# Tuning a nanobody against a PrcB C-terminal domain protein

The target, a PrcB C-terminal domain-containing protein from Nonlabens dokdonensis: MKNYLFLLSLFLFISCNNDDDMNEEPAIQTGPVAFTTISQGRLNGNEGVVQSNLVINNASDWIALMNQMDSGFNNFTGDFTQTNIDFNNFTVIAIFEDVLPEFYLLEITSIIENQNYIEVTTVIDGGGFTSLSQPFHIVKIPKTAKPFVFL

The starting nanobody (VHH): EVQLLESGGGEVQPGGSLRLSCAASGFTFSSYGVSWYRQAPGKQREWVSTISSDGYTGYAESVKGRFTISRDNAKNTLYLQMSSLRAEDTAVYYCARQPGIGILSLGKADIVWGQGTLVTVKP

Predicted structure:
């Protein structure tokens, strides 16, 4: 017998059960996570939103955030690309900086999934206008239960 | 005050099963994601499974198909059903309340840890 079936079985068996690979890293679910901006901007600073890194997985929490952002006759949610989020398929990440004395931009620059957590990296840049503002960036990603780390 | 109390750990043979419980108090349990983590001797604590406030579940790849997370919001209790246990599952298992947003508290709530329960799978 040419033993091609034998070799094929050995390859399948070996690739399924290589213990050396179990100690290094998972075969899947590592790397960049695609995210879509819902809104990026600045609150006035009196809306009662504290500095926070929010992971939103249900409509009740999402509606509560939107109502808080629009408090005091504001319409920040009027600039959102969408206000109805399908939380069966998406998770929302909302990052709010502190109220700052200058006009800054907060940006989520990467979202990286690894074995145990999803890393969210932000930068803050700008300044130069002396005005109170509270920068934020709100995005959606595919639905996940994996915990987050904010950098 | 927030409290998480794990139970159900013990010794088991390979291929066996255990069911862990975590009794929660001091917060609105149904509003938070809750998780199991584990820490083997000499290793970092690692995520095992999460169930969100809306019931969405996720699992670490090493436990998919063997472990099942569930919650009973009426009893403020989180569960982990573990089956087909292996020596590598030996660890202290921790219940955790994930950070999140509640309607009455906008902002970061820190992760809260339980005290842990030991699971030993005999060689």
């Amino acid at each position: 017998m040419k033993n091609y079936l034998f070799l094929l079985s050995l390859f399948l068996f070996i690739s399924c059960n290589n213990d050396d690979d179990m100690n290094e890293e998972p075969a899947i679910q590592t790397g960049p996570v695609a995210f879509t901006t819902i809104s990026q901007g600045r609150l006035n600073g009196n809306e009662g939103v504290v500095q926070s890194n929010l992971v939103i997985n249900n409509a009740s929490d999402w509606i509560a955030l939107m109502n808080q952002m629009d408090s005091g006759f504001n319409n920040f949610t009027g600039d959102f690309t969408q206000t109805n989020i399908d939380f069966n398929n998406f998770t929302v990440i909302a990052i709010f900086e502190d109220v700052l004395p200058e006009f800054y931009l907060l940006e989520i620059t990467s979202i990286i999934e690894n074995q145990n957590y999803i890393e969210v990296t932000t930068v803050i840049d700008g300044g130069g206008f002396t005005s109170l503002s509270q920068p934020f960036h709100i995005v959606k990603i595919p639905k996940t239960a994996k915990p987050f780390v904010f950098l | 005050e927030v409290q998480l109390l794990e139970s159900g750990g013990g010794e088991v043979q390979p291929g066996g099963s255990l069911r862990l419980s975590c009794a929660a108090s001091g917060f609105t349990f149904s509003s938070y994601g809750v998780s199991w983590y584990r820490q083997a001797p000499g290793k970092q604590r690692e995520w095992v499974s999460t169930i969100s406030s809306d019931g969405y579940t996720g699992y670490a790849e090493s436990v998919k198909g063997r472990f099942t997370i569930s919650r009973d919001n009426a009893k403020n209790t989180l569960y982990l059903q573990m089956s087909s246990l292996r020596a590598e599952d030996t660890a202290v298992y921790y219940c955790a309340r994930q950070p999140g947003i509640g309607i009455l508290s906008l902002g970061k709530a820190d992760i809260v840890w339980g005290q842990g329960t030991l699971v030993t799978v005999k060689p």

Numbering is sequential along each chain and follows no antibody scheme. The site has two main parts. A target loop, Lys143 to Pro147, meets the binder's CDR2 and framework Trp47. A target strand carrying Leu54 and a helix carrying Asp61, Ala64 and Gln68 meet CDR3.

All structures here are modelled, so read every effect on binding as a prediction, not a measurement. Each design alters the binder's parent sequence, meaning the best one so far.

## 1. Tyr56 to Val, Leu106 to Ile

How do these substitutions affect complex formation?

Prediction: It is strongly disfavoured. In the parent sequence, CDR2's Tyr56 lies against target Lys143, Thr144 and Ala145, and CDR3's Leu106 against target Gln68. The variant has no reliable pose. Valine may be too short to replace the ring, though either substitution could be responsible.

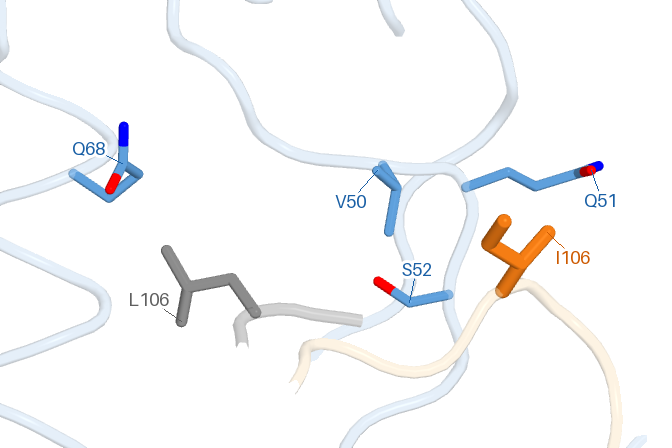
Leu106 to Ile near target Val50 and Gln68, with the old side chain gray, the new one orange and target residues blue. Only one of the repeated predictions is pictured each time, with dashes for its possible hydrogen bonds; the description keeps to bonds found in a majority of the models.

## 2. Tyr56 to Trp, Lys108 to Val

Is this variant a stronger or weaker binder than the parent sequence?

Prediction: Much weaker. Its placement on the target is uncertain. CDR3's Lys108 has no steady contact to lose, so suspicion falls on tryptophan, whose double ring may fit poorly against the target loop.

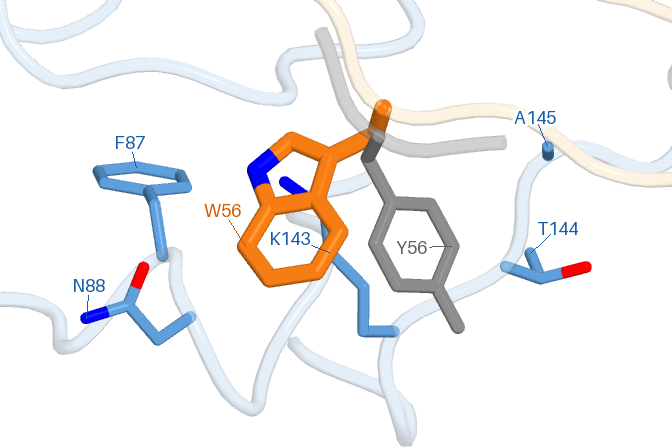
Tyr56 to Trp near target Phe87 and Lys143 to Ala145.

## 3. Tyr56 to Phe, Gly58 to Asp

Would this design bind any differently from the parent sequence?

Prediction: No, essentially no differently. The pose shifts, but Phe56 keeps tyrosine's packing partners, suggesting that the ring matters more than the hydroxyl. Where CDR2's Gly58 only grazes target Ala145, Asp58 rests on it and hydrogen-bonds to target Thr144. With no net gain, the parent sequence stays.

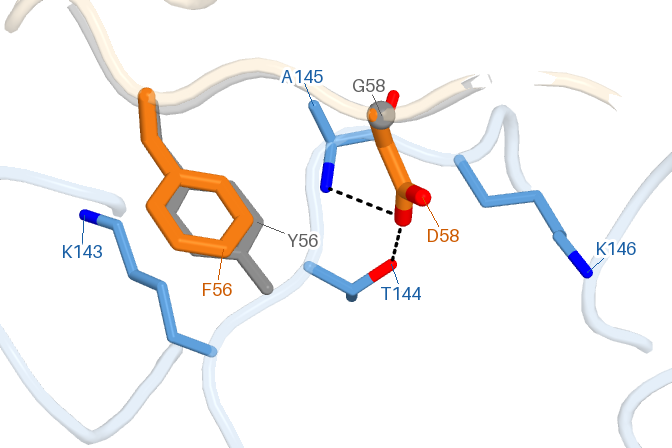
Tyr56 to Phe and Gly58 to Asp beside target Lys143 to Lys146.

## 4. Tyr56 to Trp, Gly58 to Asp

What does this pair do to complex formation?

Prediction: It strongly disfavours it. No dependable pose emerges. This design differs from the previous one only at binder position 56, which isolates tryptophan as the problem, probably through its bulk.

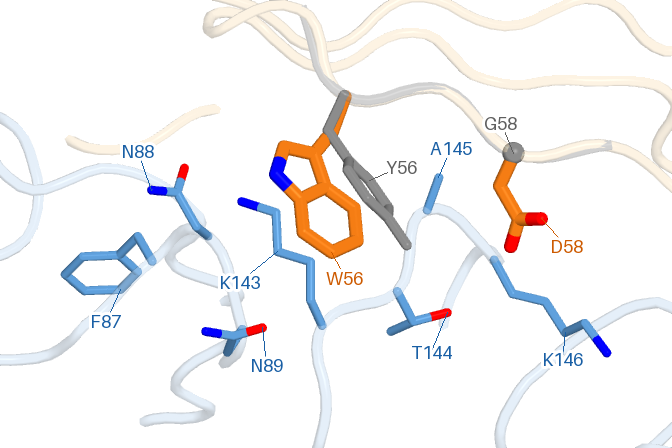
Tyr56 to Trp and Gly58 to Asp near target Phe87 and Lys143 to Lys146.

## 5. Gly58 to Trp, Leu106 to Tyr

Is this design a stronger or weaker binder than its parent?

Prediction: Far weaker. Large rings replace smaller residues beside target Ala145 and Gln68, and the binder cannot be placed with confidence. Crowding at either spot is plausible.

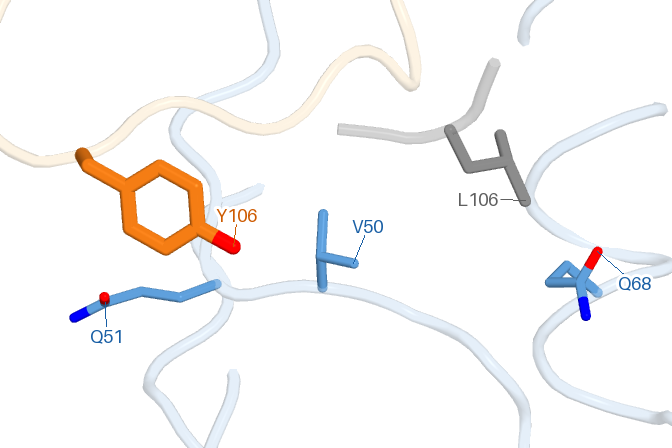
Leu106 to Tyr near target Val50, Gln51 and Gln68.

## 6. Tyr56 to Gly, Ile103 to Leu

Would these substitutions change how the binder holds the target?

Prediction: Yes, it holds much more weakly. Glycine removes the ring covering the target loop, while leucine reshapes a CDR3 side chain that rests on target Ala64. Either could explain the lack of a settled pose.

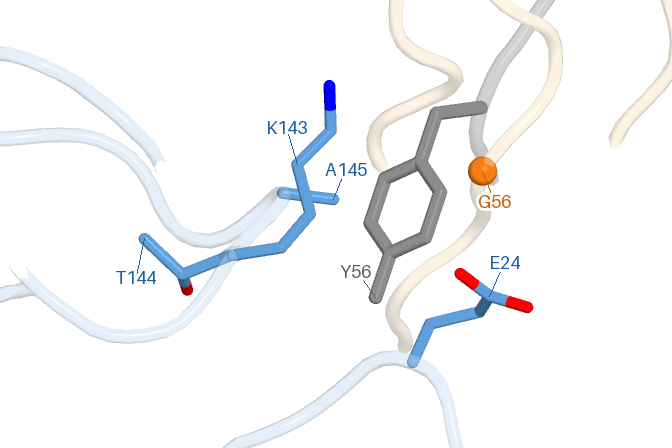
Tyr56 to Gly beside target Lys143, Thr144 and Ala145.

## 7. Ser52 to Leu, Lys108 to Glu

How does complex formation respond to this pair?

Prediction: It is strongly favoured. CDR2's Ser52 has no steady partner, whereas Leu52 nestles against target Asn57 and Ala145. Binder Tyr56 gains a hydrogen bond to the backbone of target Lys143, although binder Ser53 loses its bond to target Asn58.

Binder position 108 makes no steady contact before or after. Leucine's added nonpolar packing is therefore the likelier cause, though the charge reversal may contribute. Both substitutions enter the parent sequence.

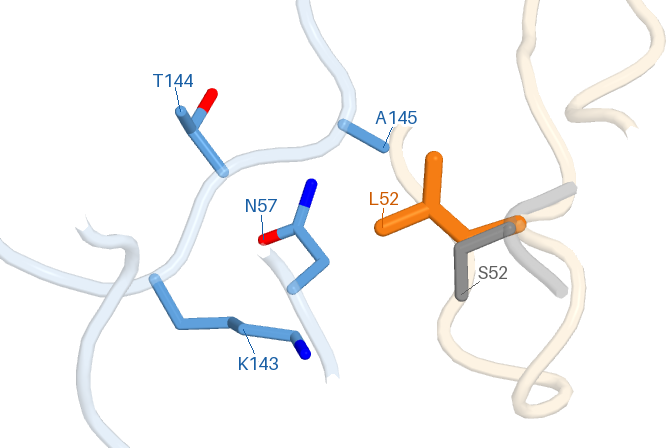
Ser52 to Leu beside target Asn57 and Ala145.

## 8. Leu52 to Gly, Gly58 to Asn

Is this variant stronger or weaker than the new parent sequence?

Prediction: Much weaker. Glycine removes the side chain touching target Asn57 and Ala145, while Asn58 adds a polar group nearby. No reliable pose remains. Since binder position 58 accepts the similarly sized aspartate in design 3, losing leucine seems the greater cost.

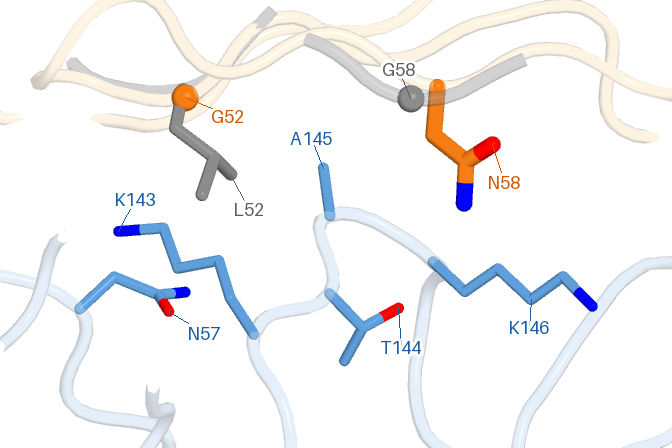
Leu52 to Gly and Gly58 to Asn near target Asn57 and Ala145.

## 9. Gly33 to Ala, Gly102 to Lys

Would replacing these glycines make the nanobody bind any differently?

Prediction: Yes, more strongly. Position 33 in CDR1 has no steady contact either way. In CDR3, Gly102 brushes target Asp61, and Lys102 just as lightly brushes target Val50 and Leu54. The pose shifts, and binder Ile103 gains packing against target Gln68.

The substituted residues' own contacts do not explain the gain; replacing flexible glycines may steady the loops. Both substitutions are carried forward.

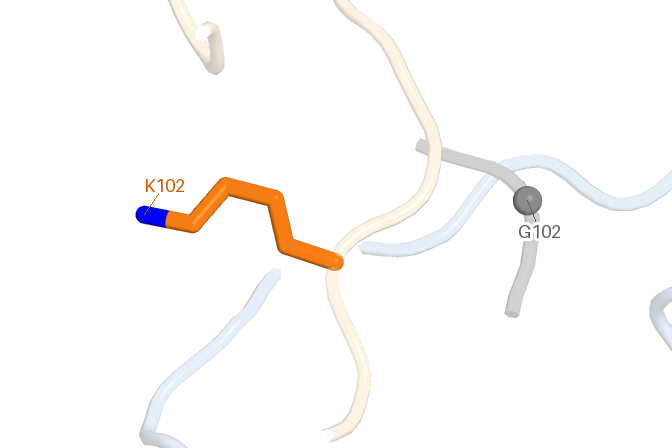
Gly102 to Lys, with no target residue close enough to be drawn.

## 10. Ser53 to Pro, Asp54 to Gly

What happens to complex formation with these CDR2 substitutions?

Prediction: It is strongly disfavoured. Binder Asp54's salt bridge to target Lys143 disappears, as does Ser53's faint contact with target Asn58. The pose moves, and binder Ile103 loses its packing on target Gln68. The lost charge pair probably matters, though proline may also distort the loop.

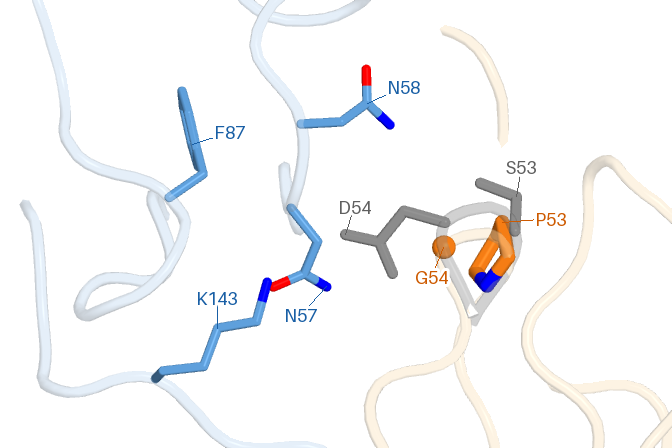
Ser53 to Pro and Asp54 to Gly near target Asn58 and Lys143.

## 11. Leu52 to Ser, Lys102 to Gly

Do these two reversions give a stronger or weaker binder than the parent sequence?

Prediction: Far weaker. Ser52 gives up leucine's packing on target Asn57 and Ala145, and Gly102 only skims target Leu54, Val55 and Asp61. In the shifted pose, binder Ile103 no longer rests on target Gln68. Both reversions may contribute.

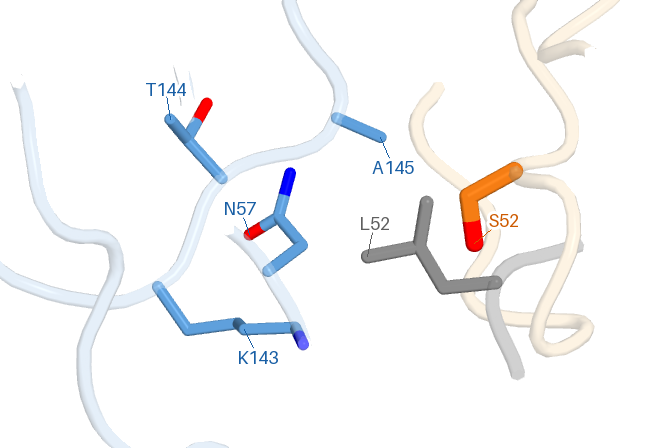
Leu52 to Ser beside target Asn57 and Ala145.

## 12. Tyr56 to Ile, Ile101 to Tyr

Would this design bind differently from its parent?

Prediction: Yes, much more weakly. No trustworthy pose is found. Isoleucine lacks the ring and hydroxyl that Tyr56 presents to the target loop. CDR3's Ile101 fits against target Leu54, Ile56 and Asp61, where tyrosine may be too large.

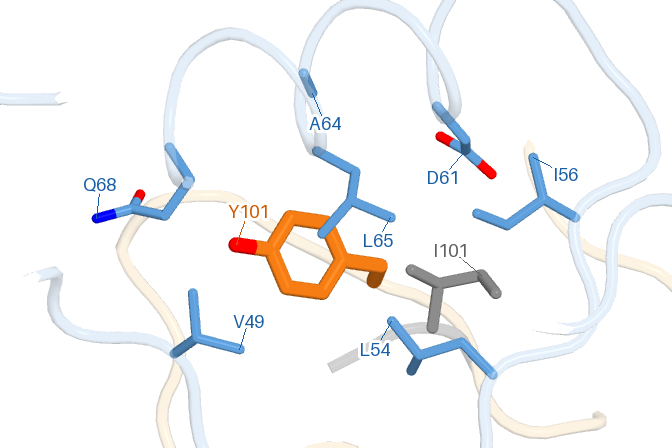
Ile101 to Tyr near target Leu54, Ile56 and Asp61.

## 13. Ala33 to Gly, Leu52 to Ser

How do these reversions affect complex formation?

Prediction: It is strongly disfavoured. Binder position 33 still has no steady partner, Ser52 loses the contacts with target Asn57 and Ala145, and the pose shifts. Design 11 shares this loss, which points to leucine without isolating it.

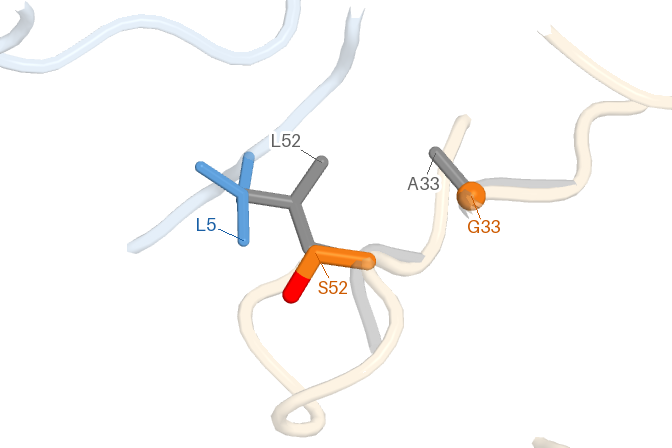
Leu52 to Ser and Ala33 to Gly, with target Leu5 drawn.

## 14. Leu52 to Asn, Asp54 to Thr

Is this variant a stronger or weaker binder than the parent sequence?

Prediction: Much weaker. Its pose is uncertain. Asparagine is close to leucine in size but polar, so it probably suits target Ala145 less well, and neutral threonine cannot form the salt bridge to target Lys143.

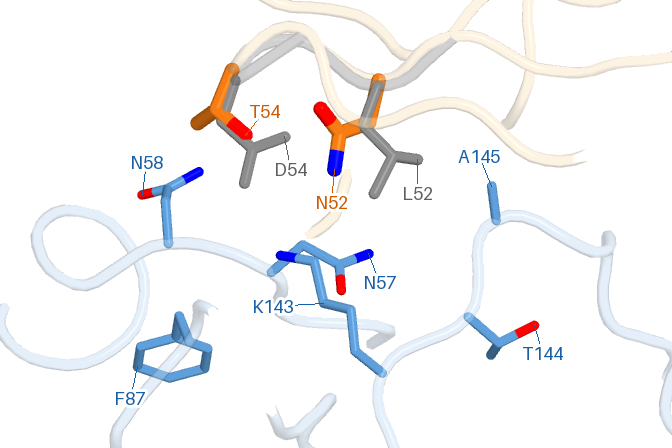
Leu52 to Asn and Asp54 to Thr near target Asn57, Lys143 and Ala145.

## 15. Leu52 to Asp, Leu104 to Val

Would this pair leave the nanobody binding any differently?

Prediction: Yes, far more weakly. Asp52 forms a salt bridge with target Lys143, but binder Asp54 loses its own, so leucine's packing is surrendered for no extra charge pair. In CDR3, Leu104 lies against target Gly48 and Gln68, whereas the shorter valine only grazes them and target Val50.

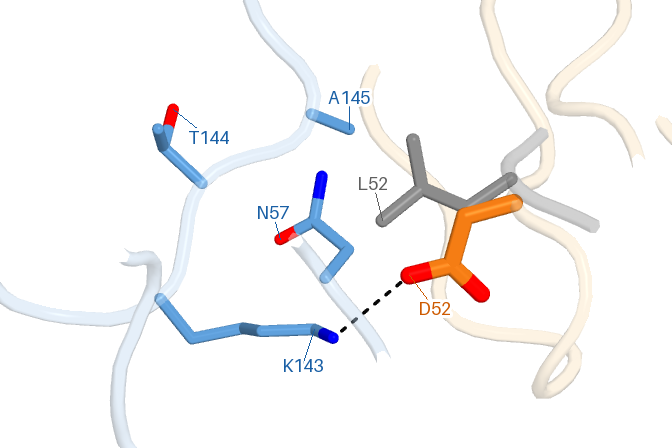
Leu52 to Asp beside target Asn57, Lys143 and Ala145.

## 16. Thr50 to Phe, Ile101 to Leu

What do these substitutions mean for complex formation?

Prediction: It is strongly disfavoured. The binder finds no convincing placement. CDR2's Thr50 touches target Ala145 and hydrogen-bonds to its backbone, a bond phenylalanine's side chain cannot make. Leu101's different branching may also disturb the fit against target Leu54 and Ile56.

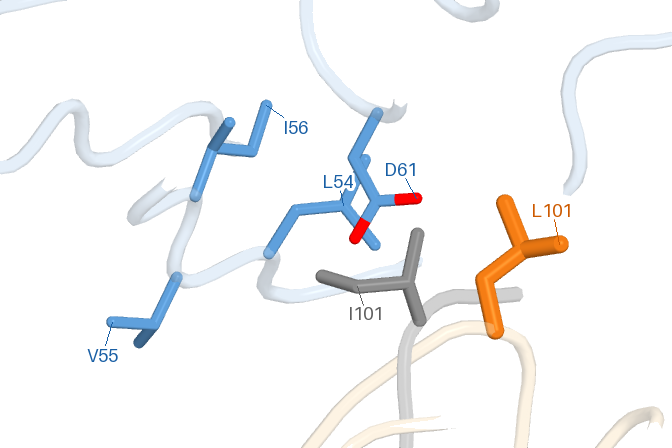
Ile101 to Leu near target Leu54, Ile56 and Asp61.

## What this target wants

The best sequence overall comes from design 9: EVQLLESGGGEVQPGGSLRLSCAASGFTFSSYAVSWYRQAPGKQREWVSTILSDGYTGYAESVKGRFTISRDNAKNTLYLQMSSLRAEDTAVYYCARQPGIKILSLGEADIVWGQGTLVTVKP

It carries Gly33 to Ala, Ser52 to Leu, Gly102 to Lys and Lys108 to Glu. Its interface is confidently modelled, and it is predicted to bind far better than the start.

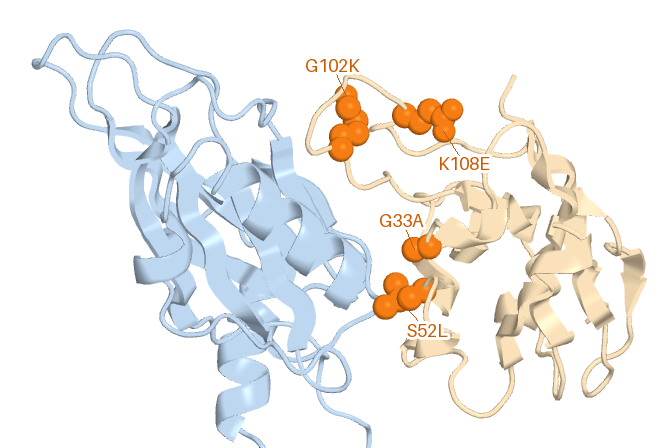
The final complex, with the target pale blue, the binder pale orange and side chains that differ from the start as orange spheres.

Against the target loop, the predictions favour a binder with a small hydrogen-bonding Thr50, a nonpolar Leu52, an acidic Asp54 for target Lys143, and a single aromatic ring at position 56. Framework Trp47 adds contacts with target Asn116, Lys146 and Pro147.

Around the target strand and helix, they favour keeping CDR3's aliphatic Ile101, Ile103 and Leu104, with Ile103 also making a backbone hydrogen bond to target Val50. Binder Ala33 and Lys102 are favoured as a pair, despite little direct contact.

The predictions argue against tryptophan or nonaromatic residues at binder position 56, glycine or polar residues at 52, losing the charge at 54, and large rings at 50, 58, 101 or 106. Most of these warnings come from paired substitutions, so the blame may be shared.